# Substitutions in a minibinder against a Nitrosopumilus Roadblock/LC7 protein

The target is a Roadblock/LC7 family protein from Nitrosopumilus.

Target sequence: MQNLCDKILDLQHVRFAGLISDNGNLYAGGFKKNTAPMVSEKNRQMMYMRFALESSFRKDFDDSFGAFRCSTIQREKISIITINICNYILLVFTEPRIDLQTKVKEIQNIIDDDKRNFLNNLFEKNDM

Starting binder sequence: MESVDEILRMIKNPSSPDYLLSILQFVFFRLENSGGDEEAREYYEELLFELFKKWVKVRERARR

The predicted pose of the binder on its target:
């Protein structure tokens, strides 16, 4: 969980990468080191809650539209990517005006590689 | 405006996760449409936060 966020924070133009529970808690990650937070600590807690709540609102349409996968939001000062991972929301802030489709693919590849590495380690141990 | 605690006591179905979520949706809408009224924004933010905590507790009990 924390290792995943660290890998995403190493990508270009990423300011924040965190895993938000459906209880609105930041379980892992945060702002990249030496990056000034754009939002106060009080307002960050409100922000996490609002993203978790929005995710819950979207589940109302799962029967009609299928499961929610990801979203991108373009704002003047940042861009925001959300990706559902199990019971967590991966929340990523990037520099504004970047190619968000490519960035989402980069992030998804990191997620998929993490899953494969875990499975490969299990099978290698069992071969002994 | 009624205090957050007064609003919480007025909730008709306080053990229903779905009912609480519908109230959260209404409060979320009011917060987004508060405009530049800082007092209203602070009120709805507090209300939303307290309702969210309650909803999480009720939701988790229902999941068990």
């Amino acid at each position: 969980m924390q290792n995943l966020c660290d890998k995403i924070l190493d990508l270009q133009h990423v300011r924040f990468a965190g895993l938000i529970s459906d209880n609105g808690n930041l379980y892992a990650g945060g702002f990249k080191k030496n990056t000034a937070p754009m939002v106060s600590e009080k307002n960050r807690q409100m922000m996490y809650m609002r993203f978790a709540l929005e995710s819950s609102f979207r589940k109302d349409f799962d029967d009609s539209f299928g499961a929610f996968r990801c979203s991108t939001i373009q704002r003047e000062k940042i861009s925001i990517i959300t990706i559902n991972i199990c019971n967590y929301i991966l929340l990523v802030f990037t520099e504004p005006r970047i190619d968000l489709q490519t960035k989402v693919k980069e992030i998804q590849n990191i997620i998929d590689d993490d899953k494969r590495n875990f499975l490969n380690n299990l099978f290698e141990k069992n071969d002994m | 405006m009624e205090s957050v605690d007064e609003i919480l006591r007025m909730i008709k179905n306080p053990s229903s996760p779905d009912y609480l979520l519908s109230i959260l949706q209404f409060v979320f809408f009011r917060l987004e449409n508060s405009g530049g009224d800082e007092e209203a924004r602070e009120y709805y933010e507090e209300l939303l936060f307290e309702l969210f905590k309650k909803w999480v507790k009720v939701r988790e009990r229902a999941r068990r």

All structures and binding outcomes described here are computed, not measured in the laboratory.

## F28P and L48V

The mutant carrying F28P and L48V is a poorer predicted binder than the parent sequence. Binder F28, in helix 2, originally rests against target R50, E54 and F57, and binder L48, in helix 3, against target M49 and L53. The mutant cannot be placed reliably, possibly because proline disrupts the helix while valine shortens a hydrophobic contact.

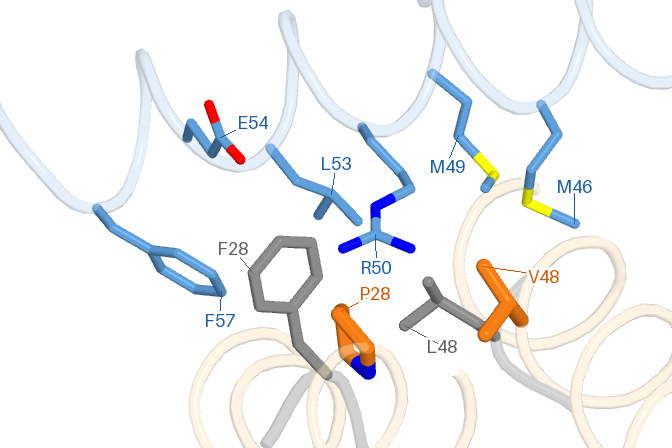
F28P and L48V near target M49, R50, L53, E54 and F57, with old side chains gray, new ones orange and target residues blue. Throughout, dashed lines are the polar contacts of just the one model drawn; the discussion ignores those that don't recur across predictions.

## P17A and Y19F

With P17A and Y19F, predicted binding is weaker. Neither helix 2 position touches the target consistently in the parent sequence, so contacts do not explain why the modelled complex becomes uncertain.

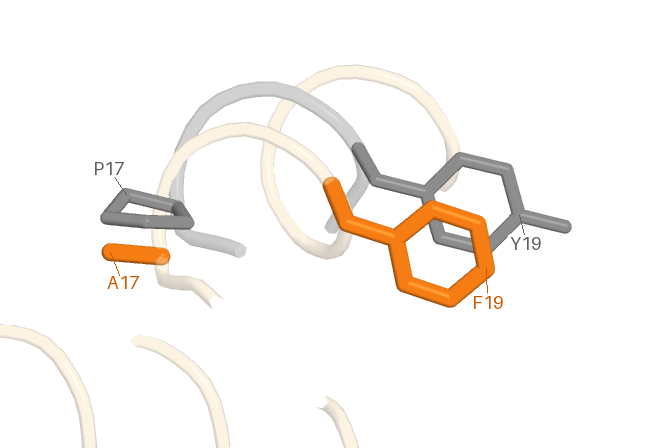
P17A and Y19F, with no target residue close enough to draw.

## F52Y, V56Y and R59L

Combining F52Y, V56Y and R59L decreases predicted affinity. In helix 3 of the parent sequence, F52 lies against target N23, G24, M49 and L53, V56 meets target N23, and R59 forms a salt bridge with target D22 and hydrogen bonds to its backbone and to N23. No dependable pose emerges. Leucine cannot supply those polar bonds, and the tyrosines may crowd the target's loop.

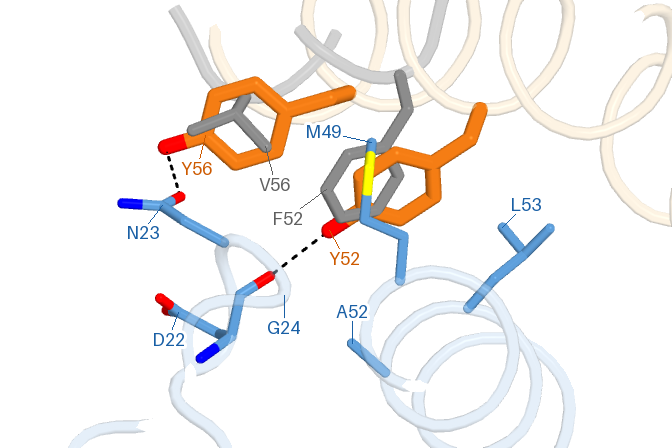
F52Y and V56Y beside target D22, N23, G24, M49 and L53.

## R41I, F52T and E60V

The R41I, F52T and E60V mutant underperforms in silico, and its placement is uncertain. It removes potential repulsions between binder R41 and target R50 and between binder E60 and target D22. Any benefit may be outweighed by exchanging the ring of binder F52 for a small, polar threonine.

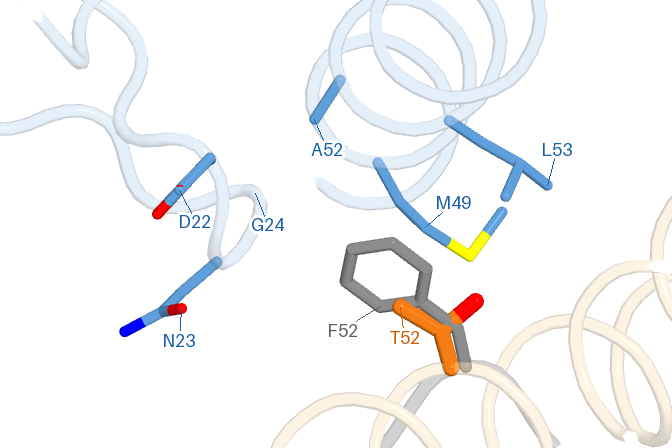
F52T overlaid on the parent pose, near target N23, G24, M49 and L53.

## L31H and R59Y

L31H with R59Y gives weaker predicted binding and no trustworthy pose. Binder L31 only grazes target R50, so the clearer chemical loss is at position 59, where tyrosine lacks the charge to pair with target D22.

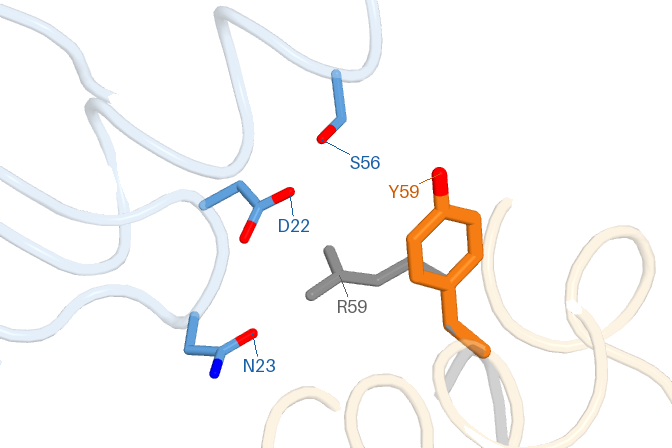
R59Y overlaid on the parent pose, near target D22, N23 and S56.

## V56I and R59G

Predicted affinity falls with V56I and R59G, and the binder's position is unresolved. Isoleucine is a modest enlargement beside target N23. Glycine, however, removes the side chain that bonds to target D22 and N23 and tends to destabilize helices, making it the likelier cause.

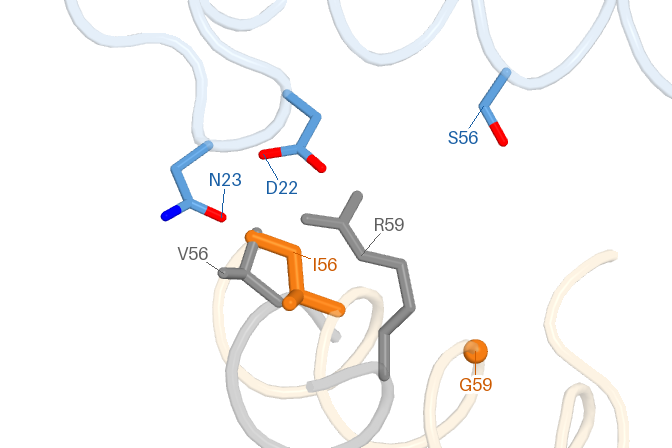
V56I and R59G beside target D22, N23 and S56.

## L24W and F28D

L24W with F28D performs about as well as the parent sequence in silico and is not carried forward. Binder L24 touches target L53, whereas W24 also reaches M49 and R50. Binder D28 gives up the phenylalanine's packing for a salt bridge with target R50. In helix 3, W55 gains target L53 while L48 loses M49 and L53, so gains and losses may cancel.

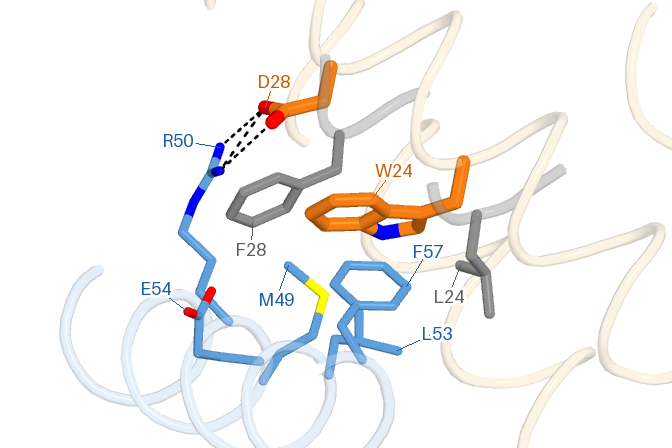
L24W and F28D with target M49, R50, L53, E54 and F57.

## Q25S, V27T and E42D

Together, Q25S, V27T and E42D make a poorer predicted binder that docks unreliably. Of the original binder residues, only Q25 has a steady contact, with target F57. Serine may be too short to preserve it, and all three replacements are less favorable in helices.

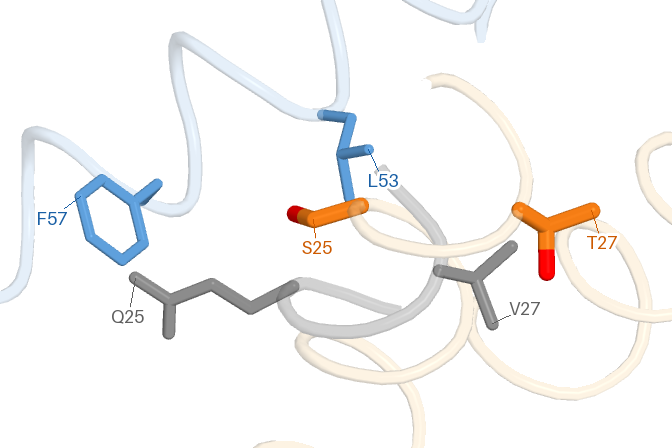
Q25S and V27T with target L53 and F57.

## Q25W and E32Q

The Q25W and E32Q mutant also underperforms in silico. Tryptophan could in principle stack on target F57, as a larger replacement for binder Q25, and glutamine removes the negative charge of binder E32 near target E54. With no credible pose, the contacts leave the decline unexplained.

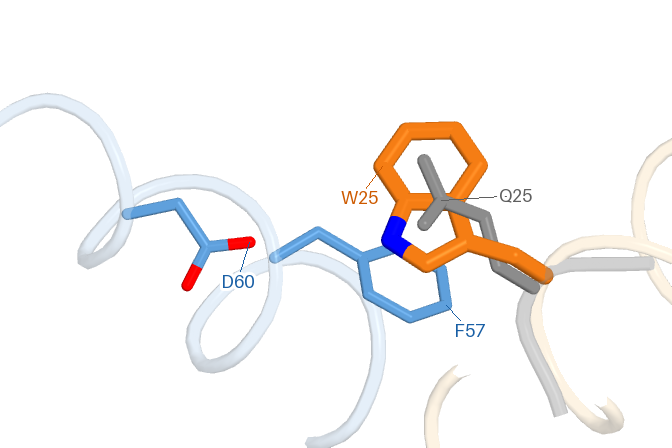
Q25W near target F57 and D60.

## E45V and R59H

Predicted binding is weaker with E45V and R59H, and the arrangement of the complex is uncertain. Binder E45 only brushes target M46 in the parent sequence. Histidine, shorter than arginine and mostly neutral, probably cannot maintain the salt bridge to target D22.

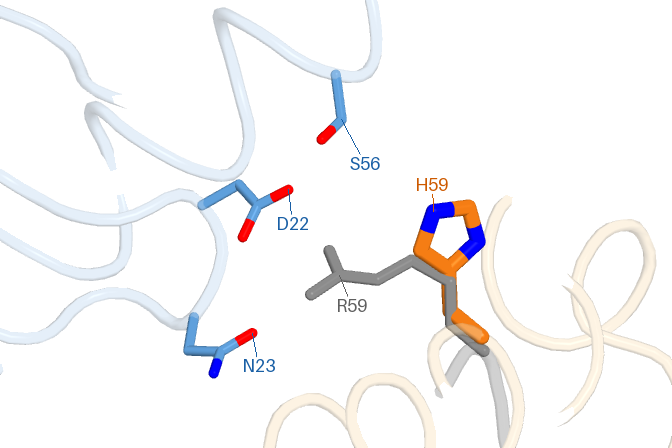
R59H overlaid on the parent pose, near target D22, N23 and S56.

## L24F, Q25A and F52E

L24F, Q25A and F52E lower predicted affinity, leaving no reliable pose. Binder position 24 stays hydrophobic beside target L53, but alanine offers less to target F57. Glutamate at binder position 52 would put a charge against target M49 and L53, a plausible penalty.

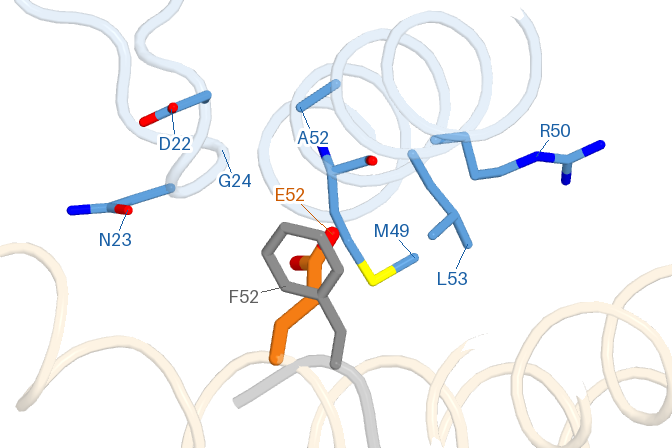
F52E overlaid on the parent pose, near target N23, G24, M49 and L53.

## L24E, L31M and F52L

The mutant with L24E, L31M and F52L is a poorer predicted binder whose placement is doubtful. Binder position 31 is peripheral in the parent sequence, but the other substitutions introduce a charge beside target L53 and remove the ring covering target N23, G24 and M49. Either could be responsible.

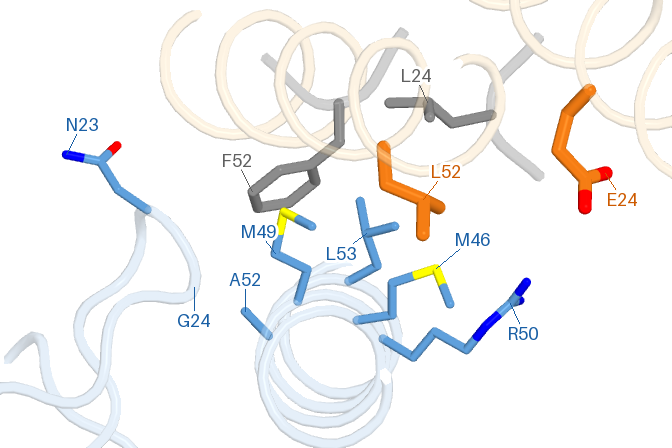
L24E and F52L with target N23, G24, M49 and L53.

## L48E, F52M and R63E

L48E, F52M and R63E weaken predicted binding, and no convincing pose results. Binder E48 would face the hydrophobic target M49 and L53, while M52 lacks the flat aromatic surface. Binder R63 forms a salt bridge with target D22, which glutamate would be expected to repel.

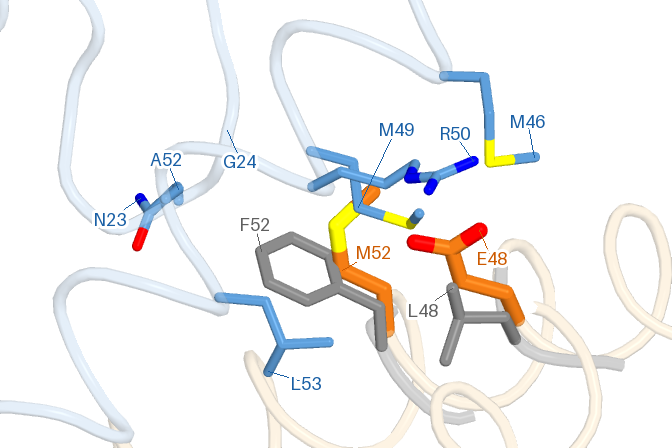
L48E and F52M overlaid on the parent pose, near target N23, G24, M49 and L53.

## L8I, Y19F and V27T

With L8I, Y19F and V27T, the binder underperforms in silico and is not docked reliably. None of these positions in helices 1 and 2 steadily contacts the target, so the interface offers no explanation.

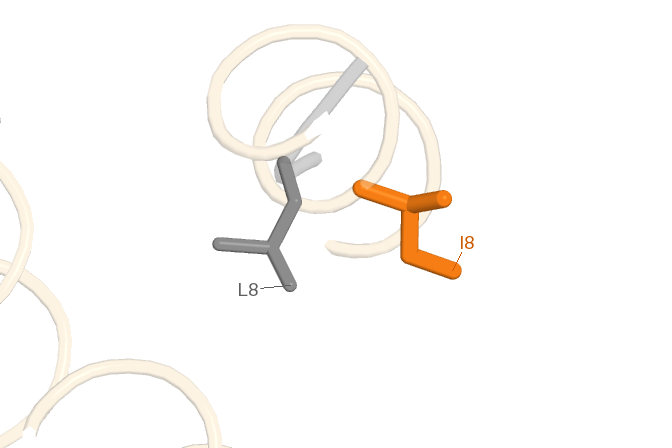
L8I, with no target residue close enough to draw.

## L21R and L31F

L21R with L31F gives a far better predicted binder, which becomes the parent sequence. Binder L21 touches only target F57. R21 lies along target L53, S56 and F57, hydrogen bonds to the side chain and backbone of S56, and forms a salt bridge with D60. Arginine appears to suit this site because its long stem covers the hydrophobic surface while its charged tip reaches polar partners.

Binder F31 settles against target M46, binder F28 shifts from target E54 and F57 toward M49 and L53, and binder E45 gains target K42, while binder L48 loses M49. Neither substitution is tested alone, so the gain belongs to the pair.

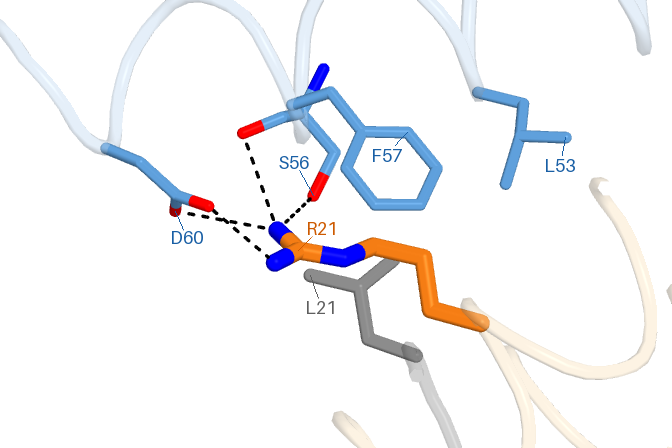
L21R with target L53, S56, F57 and D60.

## L48T, F49W and F52L

Predicted affinity decreases sharply with L48T, F49W and F52L. Binder T48 scarcely reaches target M46, which L48 packs against. Binder W49 keeps target Q45, M46 and M49 but loses K42, and L52 leaves the target's N23–G24 loop for M46, R50 and L53 while retaining M49. Binder F28 and F31 also lose their methionine contacts, and binder E32 loses the salt bridge it makes with target R50 in this parent, suggesting that both helices are unsettled.

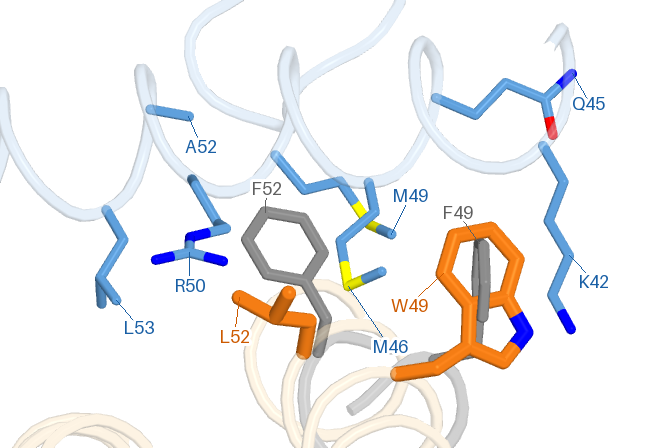
F49W and F52L with target K42, Q45, M46, M49, R50 and L53.

## L24I, F31Q and L48R

Predicted binding is much weaker with L24I, F31Q and L48R. Binder I24 still meets target L53, and R48 still meets M46, but Q31 loses the ring's contact with M46. Binder F28 also parts from target M49, and binder F49 from target K42. Polar and charged groups probably suit this methionine-rich surface poorly.

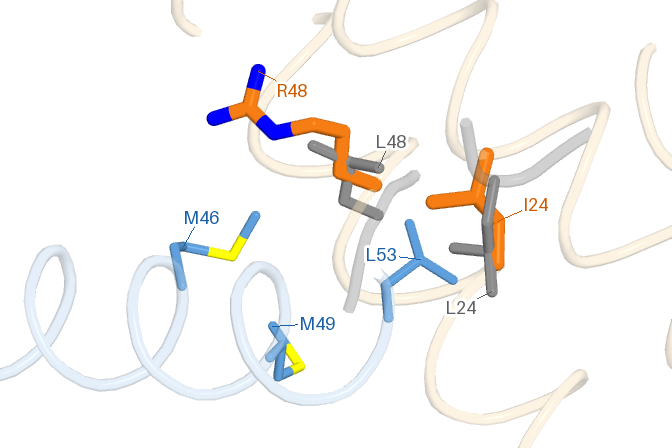
L24I and L48R with target M46, M49 and L53.

## R21Y and F28V

R21Y with F28V underperforms by a wide margin in silico. Binder Y21 hydrogen bonds to target S56 and D60 and keeps F57, but loses the salt bridge and the L53 contact. Binder V28 touches target F57 instead of M49, R50 and L53. New packing appears elsewhere, but the bridge from binder E32 to target R50 breaks. Reduced charge pairing and the smaller side chain at position 28 may both contribute.

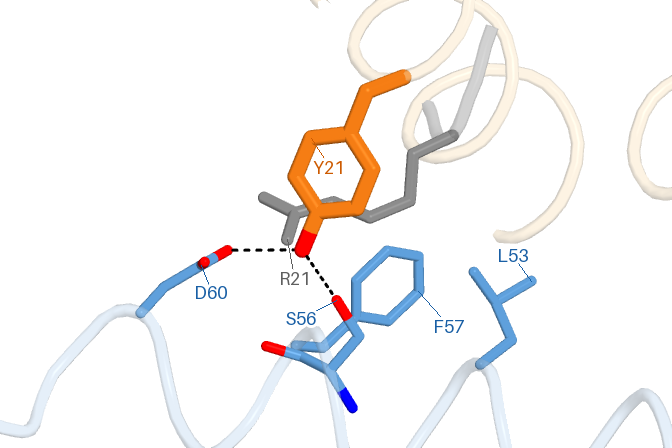
R21Y with target L53, S56, F57 and D60.

## D18R, E32D and A62E

D18R, E32D and A62E increase predicted affinity and are carried forward. Binder D18 has no steady contact, whereas R18 joins R21 in pairing with target D60. Binder D32 preserves the salt bridge to target R50, and position 62 still makes no consistent contact. The new bridge is the most plausible explanation, although no mutant isolates it.

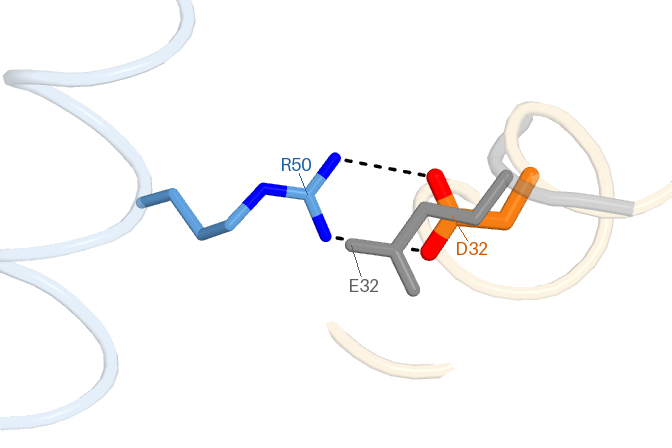
E32D beside target R50.

## The final design

The best design carries D18R, L21R, L31F, E32D and A62E. It is a far better predicted binder than the starting sequence, with a confidently modelled interface.

Final binder sequence: MESVDEILRMIKNPSSPRYLRSILQFVFFRFDNSGGDEEAREYYEELLFELFKKWVKVRERERR

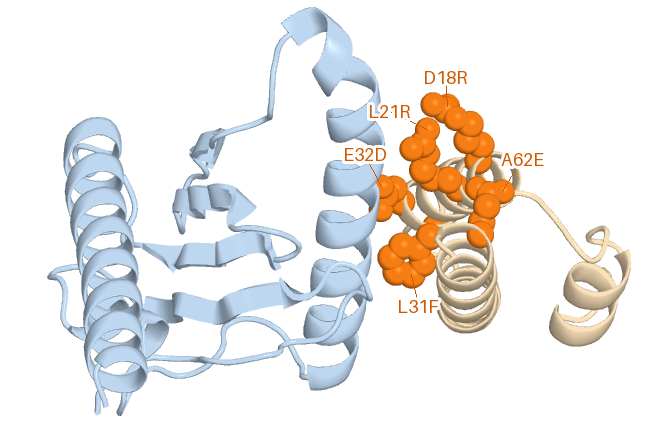
The final complex, with the target pale blue, the binder pale orange and side chains that differ from the start as orange spheres.

## What the predictions favor

The predictions favor a hydrophobic center flanked by complementary charges. Binder L24, F28, L48, F49, F52 and W55 cover the target helix bearing M46, M49 and L53, with F52 also reaching the N23–G24 loop and Q25 resting on target F57. Binder F31 arrives with a large gain but has no steady contact in the final model, so its role is uncertain.

Around this center, the favored residues are arginines at binder positions 18 and 21 for target D60, arginines at 59 and 63 for target D22, and acidic side chains at 32 and 45 for target R50 and K42.

Replacing binder F52 or R59 is best avoided, as every such mutant underperforms in silico. Polar or charged residues at binder position 48 and proline within helix 2 at position 28 also appear unfavorable, though aspartate at 28 is tolerated alongside W24. Because every mutant combines substitutions, these preferences remain inferences about individual positions.